Tuning a nanobody against a TnsA endonuclease N-terminal domain protein

The site posed a problem of mixed chemistry: hydrophobic side chains, which favor burial, lay among acidic ones, which need water or a polar partner. It belonged to a TnsA endonuclease N-terminal domain-containing protein from Endozoicomonadaceae. All structures and binding changes here were predicted, and none was measured.

Target sequence: MKRRKIGKSRSKRIYGFNSTKSEQHFRVESSLEFDACYHLEFHANISLFQAQPLGYEYKSFGKTAKYTPDFKAIDSHSGQESRLEVKSDKEAESRKFQEIFEHKKAAAEELNTPLDLLTESEIRKEPLLGNLKILYKYRTKSPMDHRHFDIIDLIGAQGPIQIKVLPQMIGLEKKHCYPLIYDLLARGVLIPTSPLEETALNSLSFVRVQS

Starting nanobody: EVQLVESGGGLVQPGGSLRLSCAASGRRIFISVEAWFRQAPGQEREFVAGIEVRGGGTLYADSVRGRFTNSRDNSKNTLYLQMNSLRAEDTAVYYCAARWYGEGFSKSDLLSSDYWGQGTLVTVSS

This is the structural model for those sequences.
Amino acid sequence: MKRRKIGKSRSKRIYGFNSTKSEQHFRVESSLEFDACYHLEFHANISLFQAQPLGYEYKSFGKTAKYTPDFKAIDSHSGQESRLEVKSDKEAESRKFQEIFEHKKAAAEELNTPLDLLTESEIRKEPLLGNLKILYKYRTKSPMDHRHFDIIDLIGAQGPIQIKVLPQMIGLEKKHCYPLIYDLLARGVLIPTSPLEETALNSLSFVRVQS
Amino acid sequence: EVQLVESGGGLVQPGGSLRLSCAASGRRIFISVEAWFRQAPGQEREFVAGIEVRGGGTLYADSVRGRFTNSRDNSKNTLYLQMNSLRAEDTAVYYCAARWYGEGFSKSDLLSSDYWGQGTLVTVSS
């Protein structure tokens, strides 16, 4: 396994991501990898992920080379492990990258842990990324309290409700109510009625209870 | 990058059958929904069939229910559309599509799919 050496002539920014799903703090080496963590954290198909998993060897131009993927992820349905490489759009379009990446993919298939590519435009697609960052900001790890359950009960009885009207209906100030609503969205207990991929999450959004 | 490649289109007589295939490269873990759409000349693209990758839920347009079957071979990462009892109005270019996040599984939700194939022509002529 080979990791890029932190050299005296270069600086490398480290980004920290706290994953509730994986119960770990991850360190990643780029803002793009950091942004990818939001997708990994909130995507329903992924039960667990890890930054910088164990690498593997692949054959390139008649020679053996070593490669460490950016992430591994576990499929929540099948339990299958897959590996992920994160790349800017510009790098992903280069012929040299594409040729080498096909060799890396072929070796991953032989190991029964497929390698996929996550590109900058997939990772930084708005409004989805911004929405995931909001969910991350407001999530809590503590058990739900009576206020959470009051909100759940109200929405369950009434059907879809716009976020901005919930404080009055519950009898809480916005500064106390909105964090509870966004925390319930982050937990998956509430679901927005418009897809996160298409509509920015804000006080005009409607939410319903996930059955 | 996800690439979707359709195959299996062609000329068939009314009442006949065809099976379309859509092979997907990459993006195996993030794809939550796959679907078929079709577009006849001079018409808007319309939903045909959808399948949830993770639970096997299916959805069909009323015009094809009972005649078309959407299915998936996970080992080949391939989506299939079995088309039976074909009619002239089924003539169209058929597109396979995939959605990155699958929060909606209605016909209108699937129109905003993230990835689209190039299409394969199906002609039903008497």

Numbering runs sequentially along each chain rather than following an antibody scheme. Each candidate was made from and compared with the reference, the best design up to that point.

1. The S112Y candidate was predicted to be strongly beneficial and became the reference. In the binder's CDR3, Ser112 had hydrogen-bonded to target Glu198, whereas tyrosine lay against both Glu198 and Pro195. A ring resting on proline plausibly buried more surface. Elsewhere, binder Asp109 gained a salt bridge to target Arg208, while binder Ile29 and Tyr115 lost contacts.

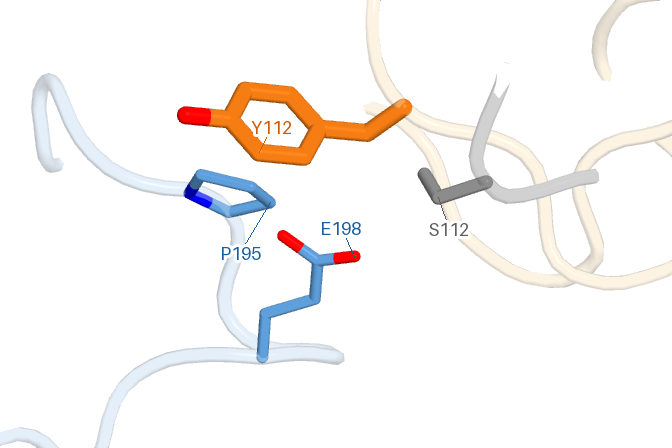
S112Y beside target Pro195 and Glu198, with the old side chain gray, the new one orange and target residues blue. Each close-up shows one of several predicted models, with close polar atoms joined by dashes; a bond that most other predictions lack is treated as absent in the text.

2. When G104Y was introduced, predicted binding weakened. This CDR3 glycine had only grazed target Ile191. Tyrosine made fuller contact, but binder Glu103 lost its own contact with Ile191, suggesting that the ring displaced its neighbor.

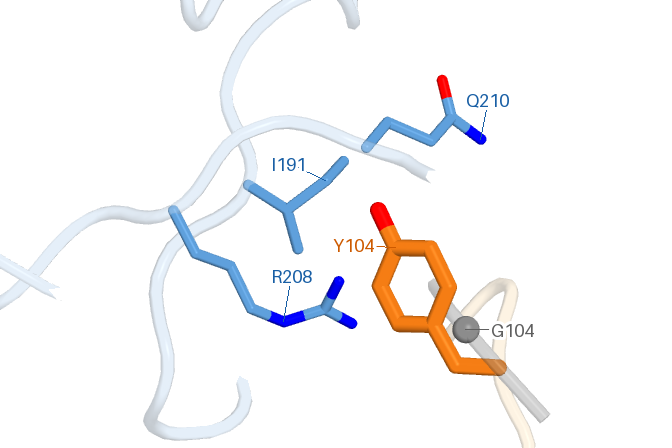
G104Y with target Ile191, Arg208 and Gln210.

3. After F30S+W100N+G104D, the binder was expected to hold on far more loosely, and no reliable pose emerged. Its CDR1 Phe30 had occupied a largely hydrophobic patch including target Leu40, Ile46, Leu84 and Leu118. Its CDR3 Trp100 had touched Leu118 and hydrogen-bonded to target His39. Smaller polar residues probably covered this surface poorly, although the three mutations could not be judged separately.

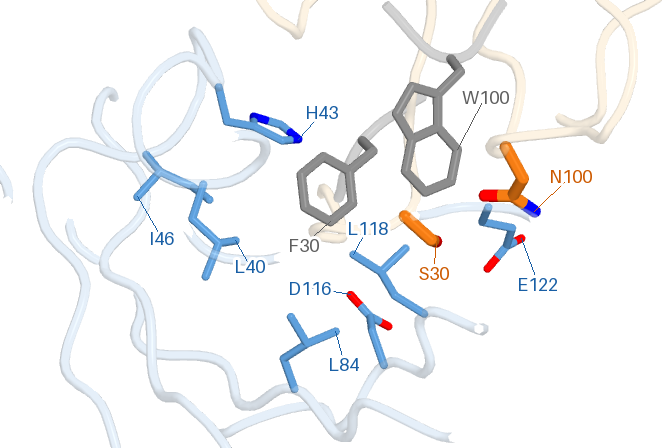
F30S and W100N with target Leu40, His43, Ile46, Leu84, Leu118 and Glu122.

4. The modelled affinity of I29N+R54S+Y101L was far lower, and its placement was uncertain. The binder gave up three side chains: Ile29 on target Ile46, CDR2 Arg54 paired with target Asp75, and CDR3 Tyr101 against target Phe42, His43, Leu128 and Leu132. Removing a charge pair along with nonpolar surface may have been too much.

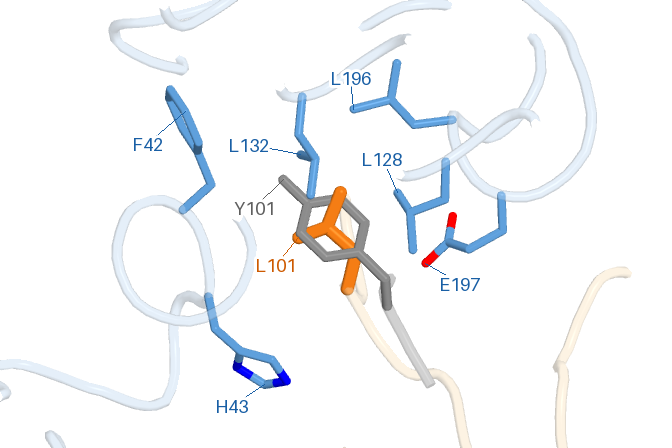
Y101L with target Phe42, His43, Leu128, Leu132, Leu196 and Glu197.

5. R54K was computed to be detrimental. Lysine kept the positive charge and still touched target His77, but lost the salt bridge to Asp75 and a backbone hydrogen bond to His77. Arginine's broad guanidinium group apparently offered a geometry that charge alone could not replace.

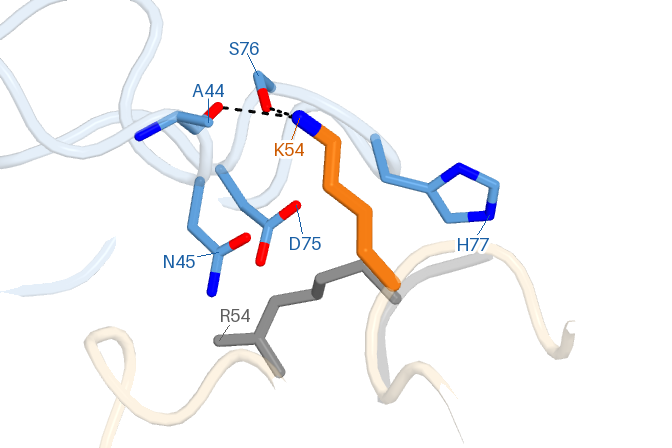
R54K near target Asn45, Asp75 and His77.

6. Introducing I29Y weakened predicted binding. The CDR1 tyrosine preserved contacts with target Asn45 and Ile46, reached Leu84 and hydrogen-bonded to Ser82. However, binder Phe30 lost contact with target His39. The ring may have shifted the loop, though the added contacts made this outcome hard to explain.

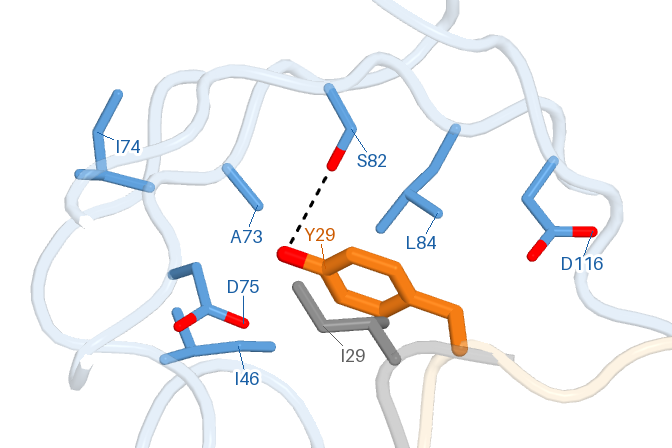
I29Y among target Ile46, Ser82 and Leu84.

7. After I29N+G102Q+Y115N, the modelled grip was far looser. Binder Asn29 traded nonpolar contact with target Ile46 for a hydrogen bond to Ser82. In CDR3, Gln102 and Asn115 found no lasting partners where their predecessors had brushed target Glu197 and Glu122. Binder Tyr101 also left target Leu196. New hydrogen bonds seemingly failed to repay the lost packing.

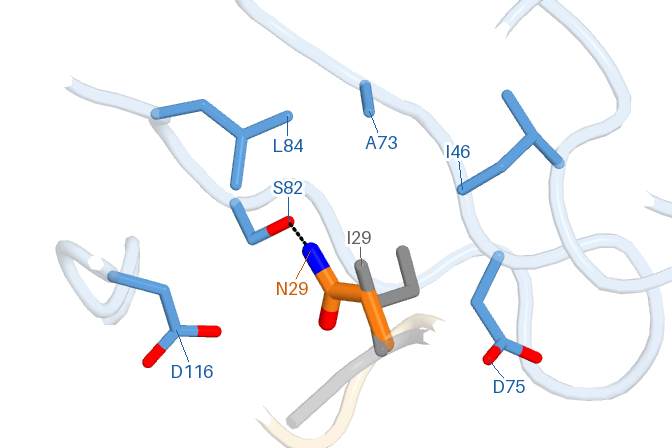
I29N near target Ile46, Ser82 and Leu84.

8. Predicted affinity was far lower for I29S+R99S+Y101T, which had no dependable pose. The mutations removed the binder's Ile29 and Tyr101 side chains from hydrophobic target surface, along with the salt bridge from CDR3 Arg99 to target Glu197. Short hydroxyl-bearing residues presumably supplied neither the reach nor the charge.

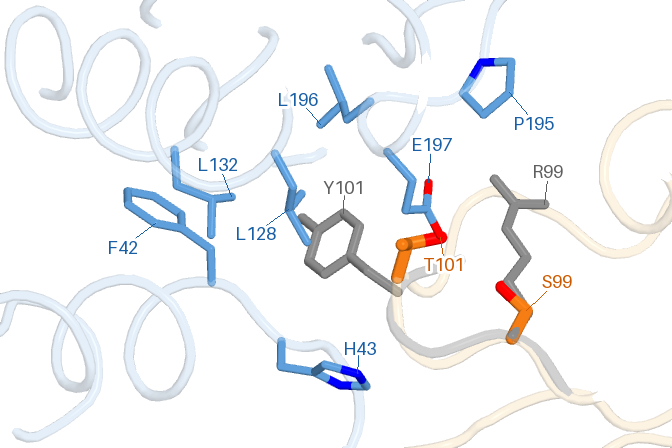
Y101T and R99S, overlaid on the reference pose, with target Phe42, His43, Leu128, Leu132 and Glu197.

9. Y101F+E103R+G104Y was predicted to be beneficial and became the reference. Binder Phe101 lost tyrosine's hydrogen bond to the target Phe42 backbone but stayed against Leu128 and Leu132. Unlike the glutamate it replaced, binder Arg103 hydrogen-bonded to the backbones of target Phe42 and Ala186, while binder Tyr104 covered target Ile191, Pro192 and Leu196. Since G104Y alone had been unfavorable, its effect may have depended on these neighbors, but no single mutation could be credited.

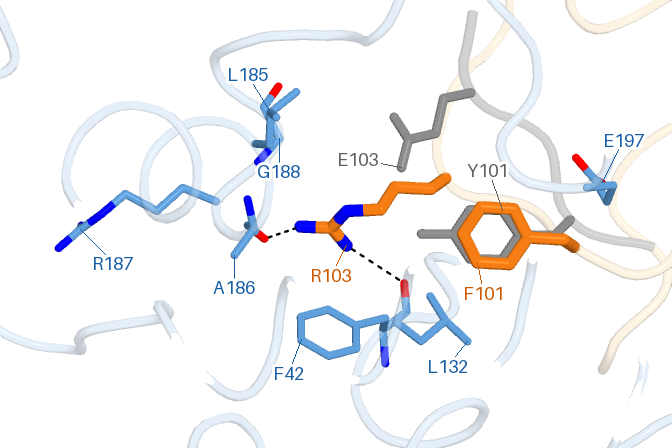
Y101F and E103R with target Phe42, Leu132, Ala186 and Glu197.

10. With G102S introduced, predicted binding was essentially unchanged, and glycine was retained. Both residues hydrogen-bonded through their backbone to target His43 and Ala44, which required no side chain. Elsewhere, binder Tyr104 gained a contact while binder Arg28 and Arg103 lost some.

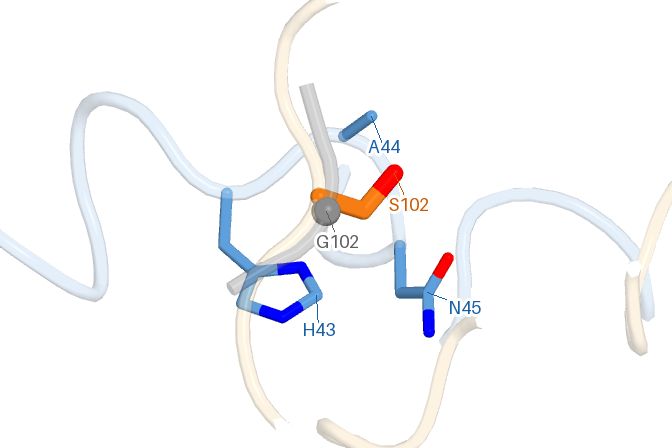
G102S beside target His43, Ala44 and Asn45.

11. After R54M, the binder was expected to hold on more loosely. Methionine touched target His77 but could not reproduce arginine's salt bridge to Asp75 or hydrogen bond to Ser76. Together with the lysine result, this suggested that neither length nor charge sufficed alone.

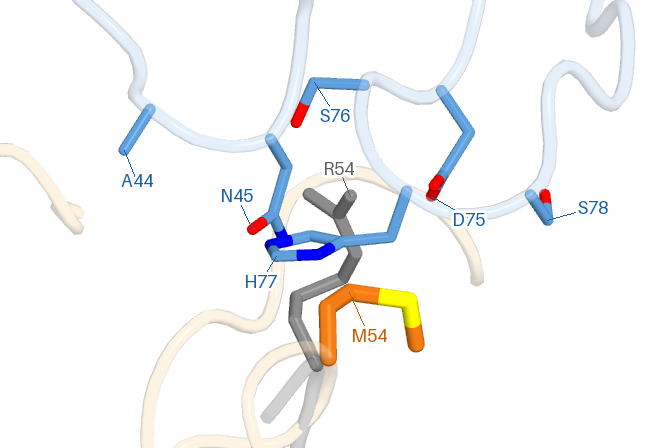
R54M near target Asn45, Asp75, Ser76 and His77.

12. The computed affinity of F101G+Y112D+D114P was far lower, with no trustworthy pose. The binder's CDR3 lost the rings resting on target Leu128, Leu132 and Pro195, and the salt bridge from its Asp114 to target Lys125. The new aspartate might also have been repelled by target Glu197 and Glu198.

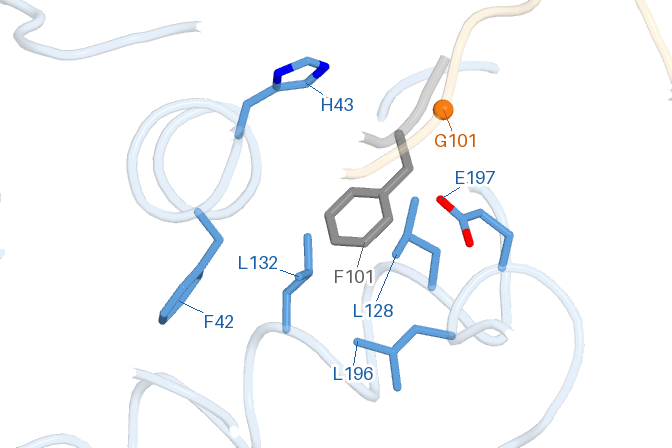
F101G with target Phe42, Leu128, Leu132, Leu196 and Glu197.

13. R28H+W100K+R103E was predicted to be strongly detrimental, and its binding mode was unresolved. The binder's CDR1 Arg28 had formed salt bridges with target Asp116 and Glu122, which a mostly neutral histidine would struggle to keep. The binder also lost the Trp100 ring beside target His39 and the Arg103 group that donated hydrogen bonds to target backbone. Any of these could have contributed.

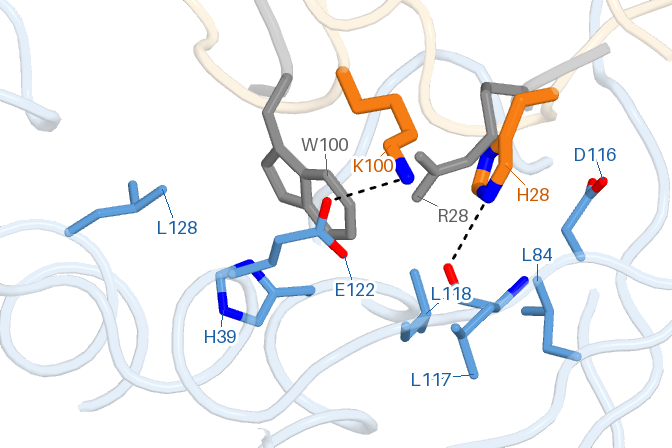
R28H and W100K with target His39, Asp116, Leu117, Leu118 and Glu122.

14. When F30I was introduced, predicted binding improved, and the candidate became the reference. Isoleucine kept only target His43 and Ile46 from phenylalanine's wider set of partners. Meanwhile, binder Ile29 moved from target Asn45 and Ile46 to Asp116, and binder Phe101 gained contact with target Phe42. A smaller hydrophobic residue may have let both loops settle better.

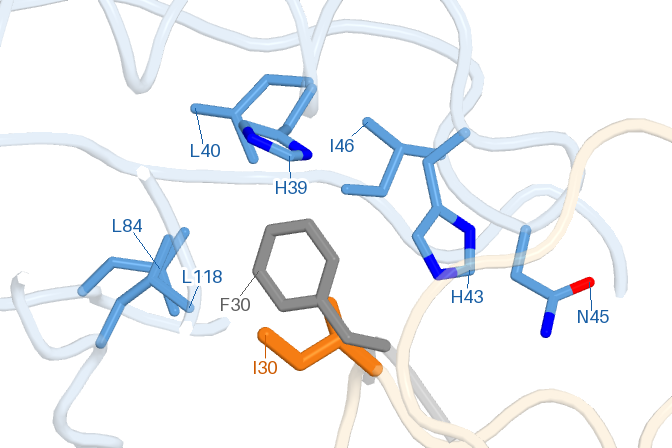
F30I among target His39, Leu40, His43, Ile46, Leu84 and Leu118.

15. After G55D, the modelled hold was looser. Neither residue at this CDR2 position made sustained contact with the target, so contacts did not explain the result. Glycine may have allowed a loop shape that aspartate disfavored.

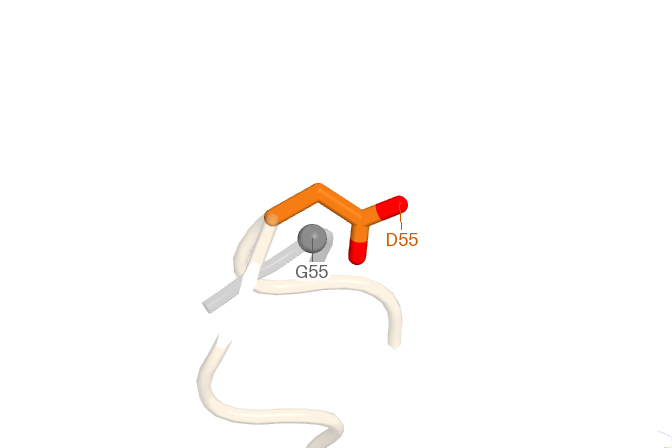
G55D, with no target residue close enough to be drawn.

The best design was candidate 14, carrying F30I+Y101F+E103R+G104Y+S112Y. It was predicted to bind far better than the starting nanobody, with a confidently modelled interface.

Final nanobody: EVQLVESGGGLVQPGGSLRLSCAASGRRIIISVEAWFRQAPGQEREFVAGIEVRGGGTLYADSVRGRFTNSRDNSKNTLYLQMNSLRAEDTAVYYCAARWFGRYFSKSDLLYSDYWGQGTLVTVSS

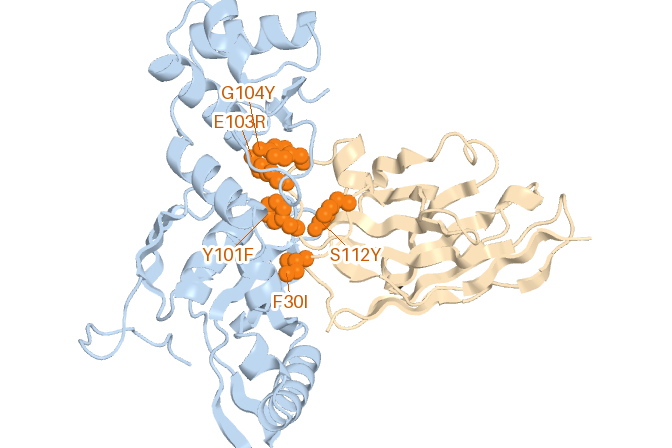
The final complex, with the target pale blue, the binder pale orange and side chains differing from the start as orange spheres.

Overall, the predictions favored hydrophobic cover bordered by well-placed charges. The binder's CDR3 carried aromatic rings: Trp100 by target His39 and Leu118, Phe101 by Phe42, Leu128 and Leu132, and Tyr112 on Pro195. Binder Tyr104 suited target Ile191, Pro192 and Leu196, but was favored only alongside Phe101 and the hydrogen-bond donor Arg103. In CDR1, isoleucine was preferred to tyrosine at position 29 and phenylalanine at 30, while CDR3 position 102 accepted glycine or serine.

Among the charges, the clearest preference was for binder Arg54 opposite target Asp75. Binder Arg27, Arg28 and Arg99 also met target acids, and binder Asp114 paired with target Lys125, although none was tested alone. The predictions argued against replacing Arg54, putting aspartate at binder position 55, stripping several hydrophobic or charged contacts at once, and assuming that a residue with more contacts made a better design.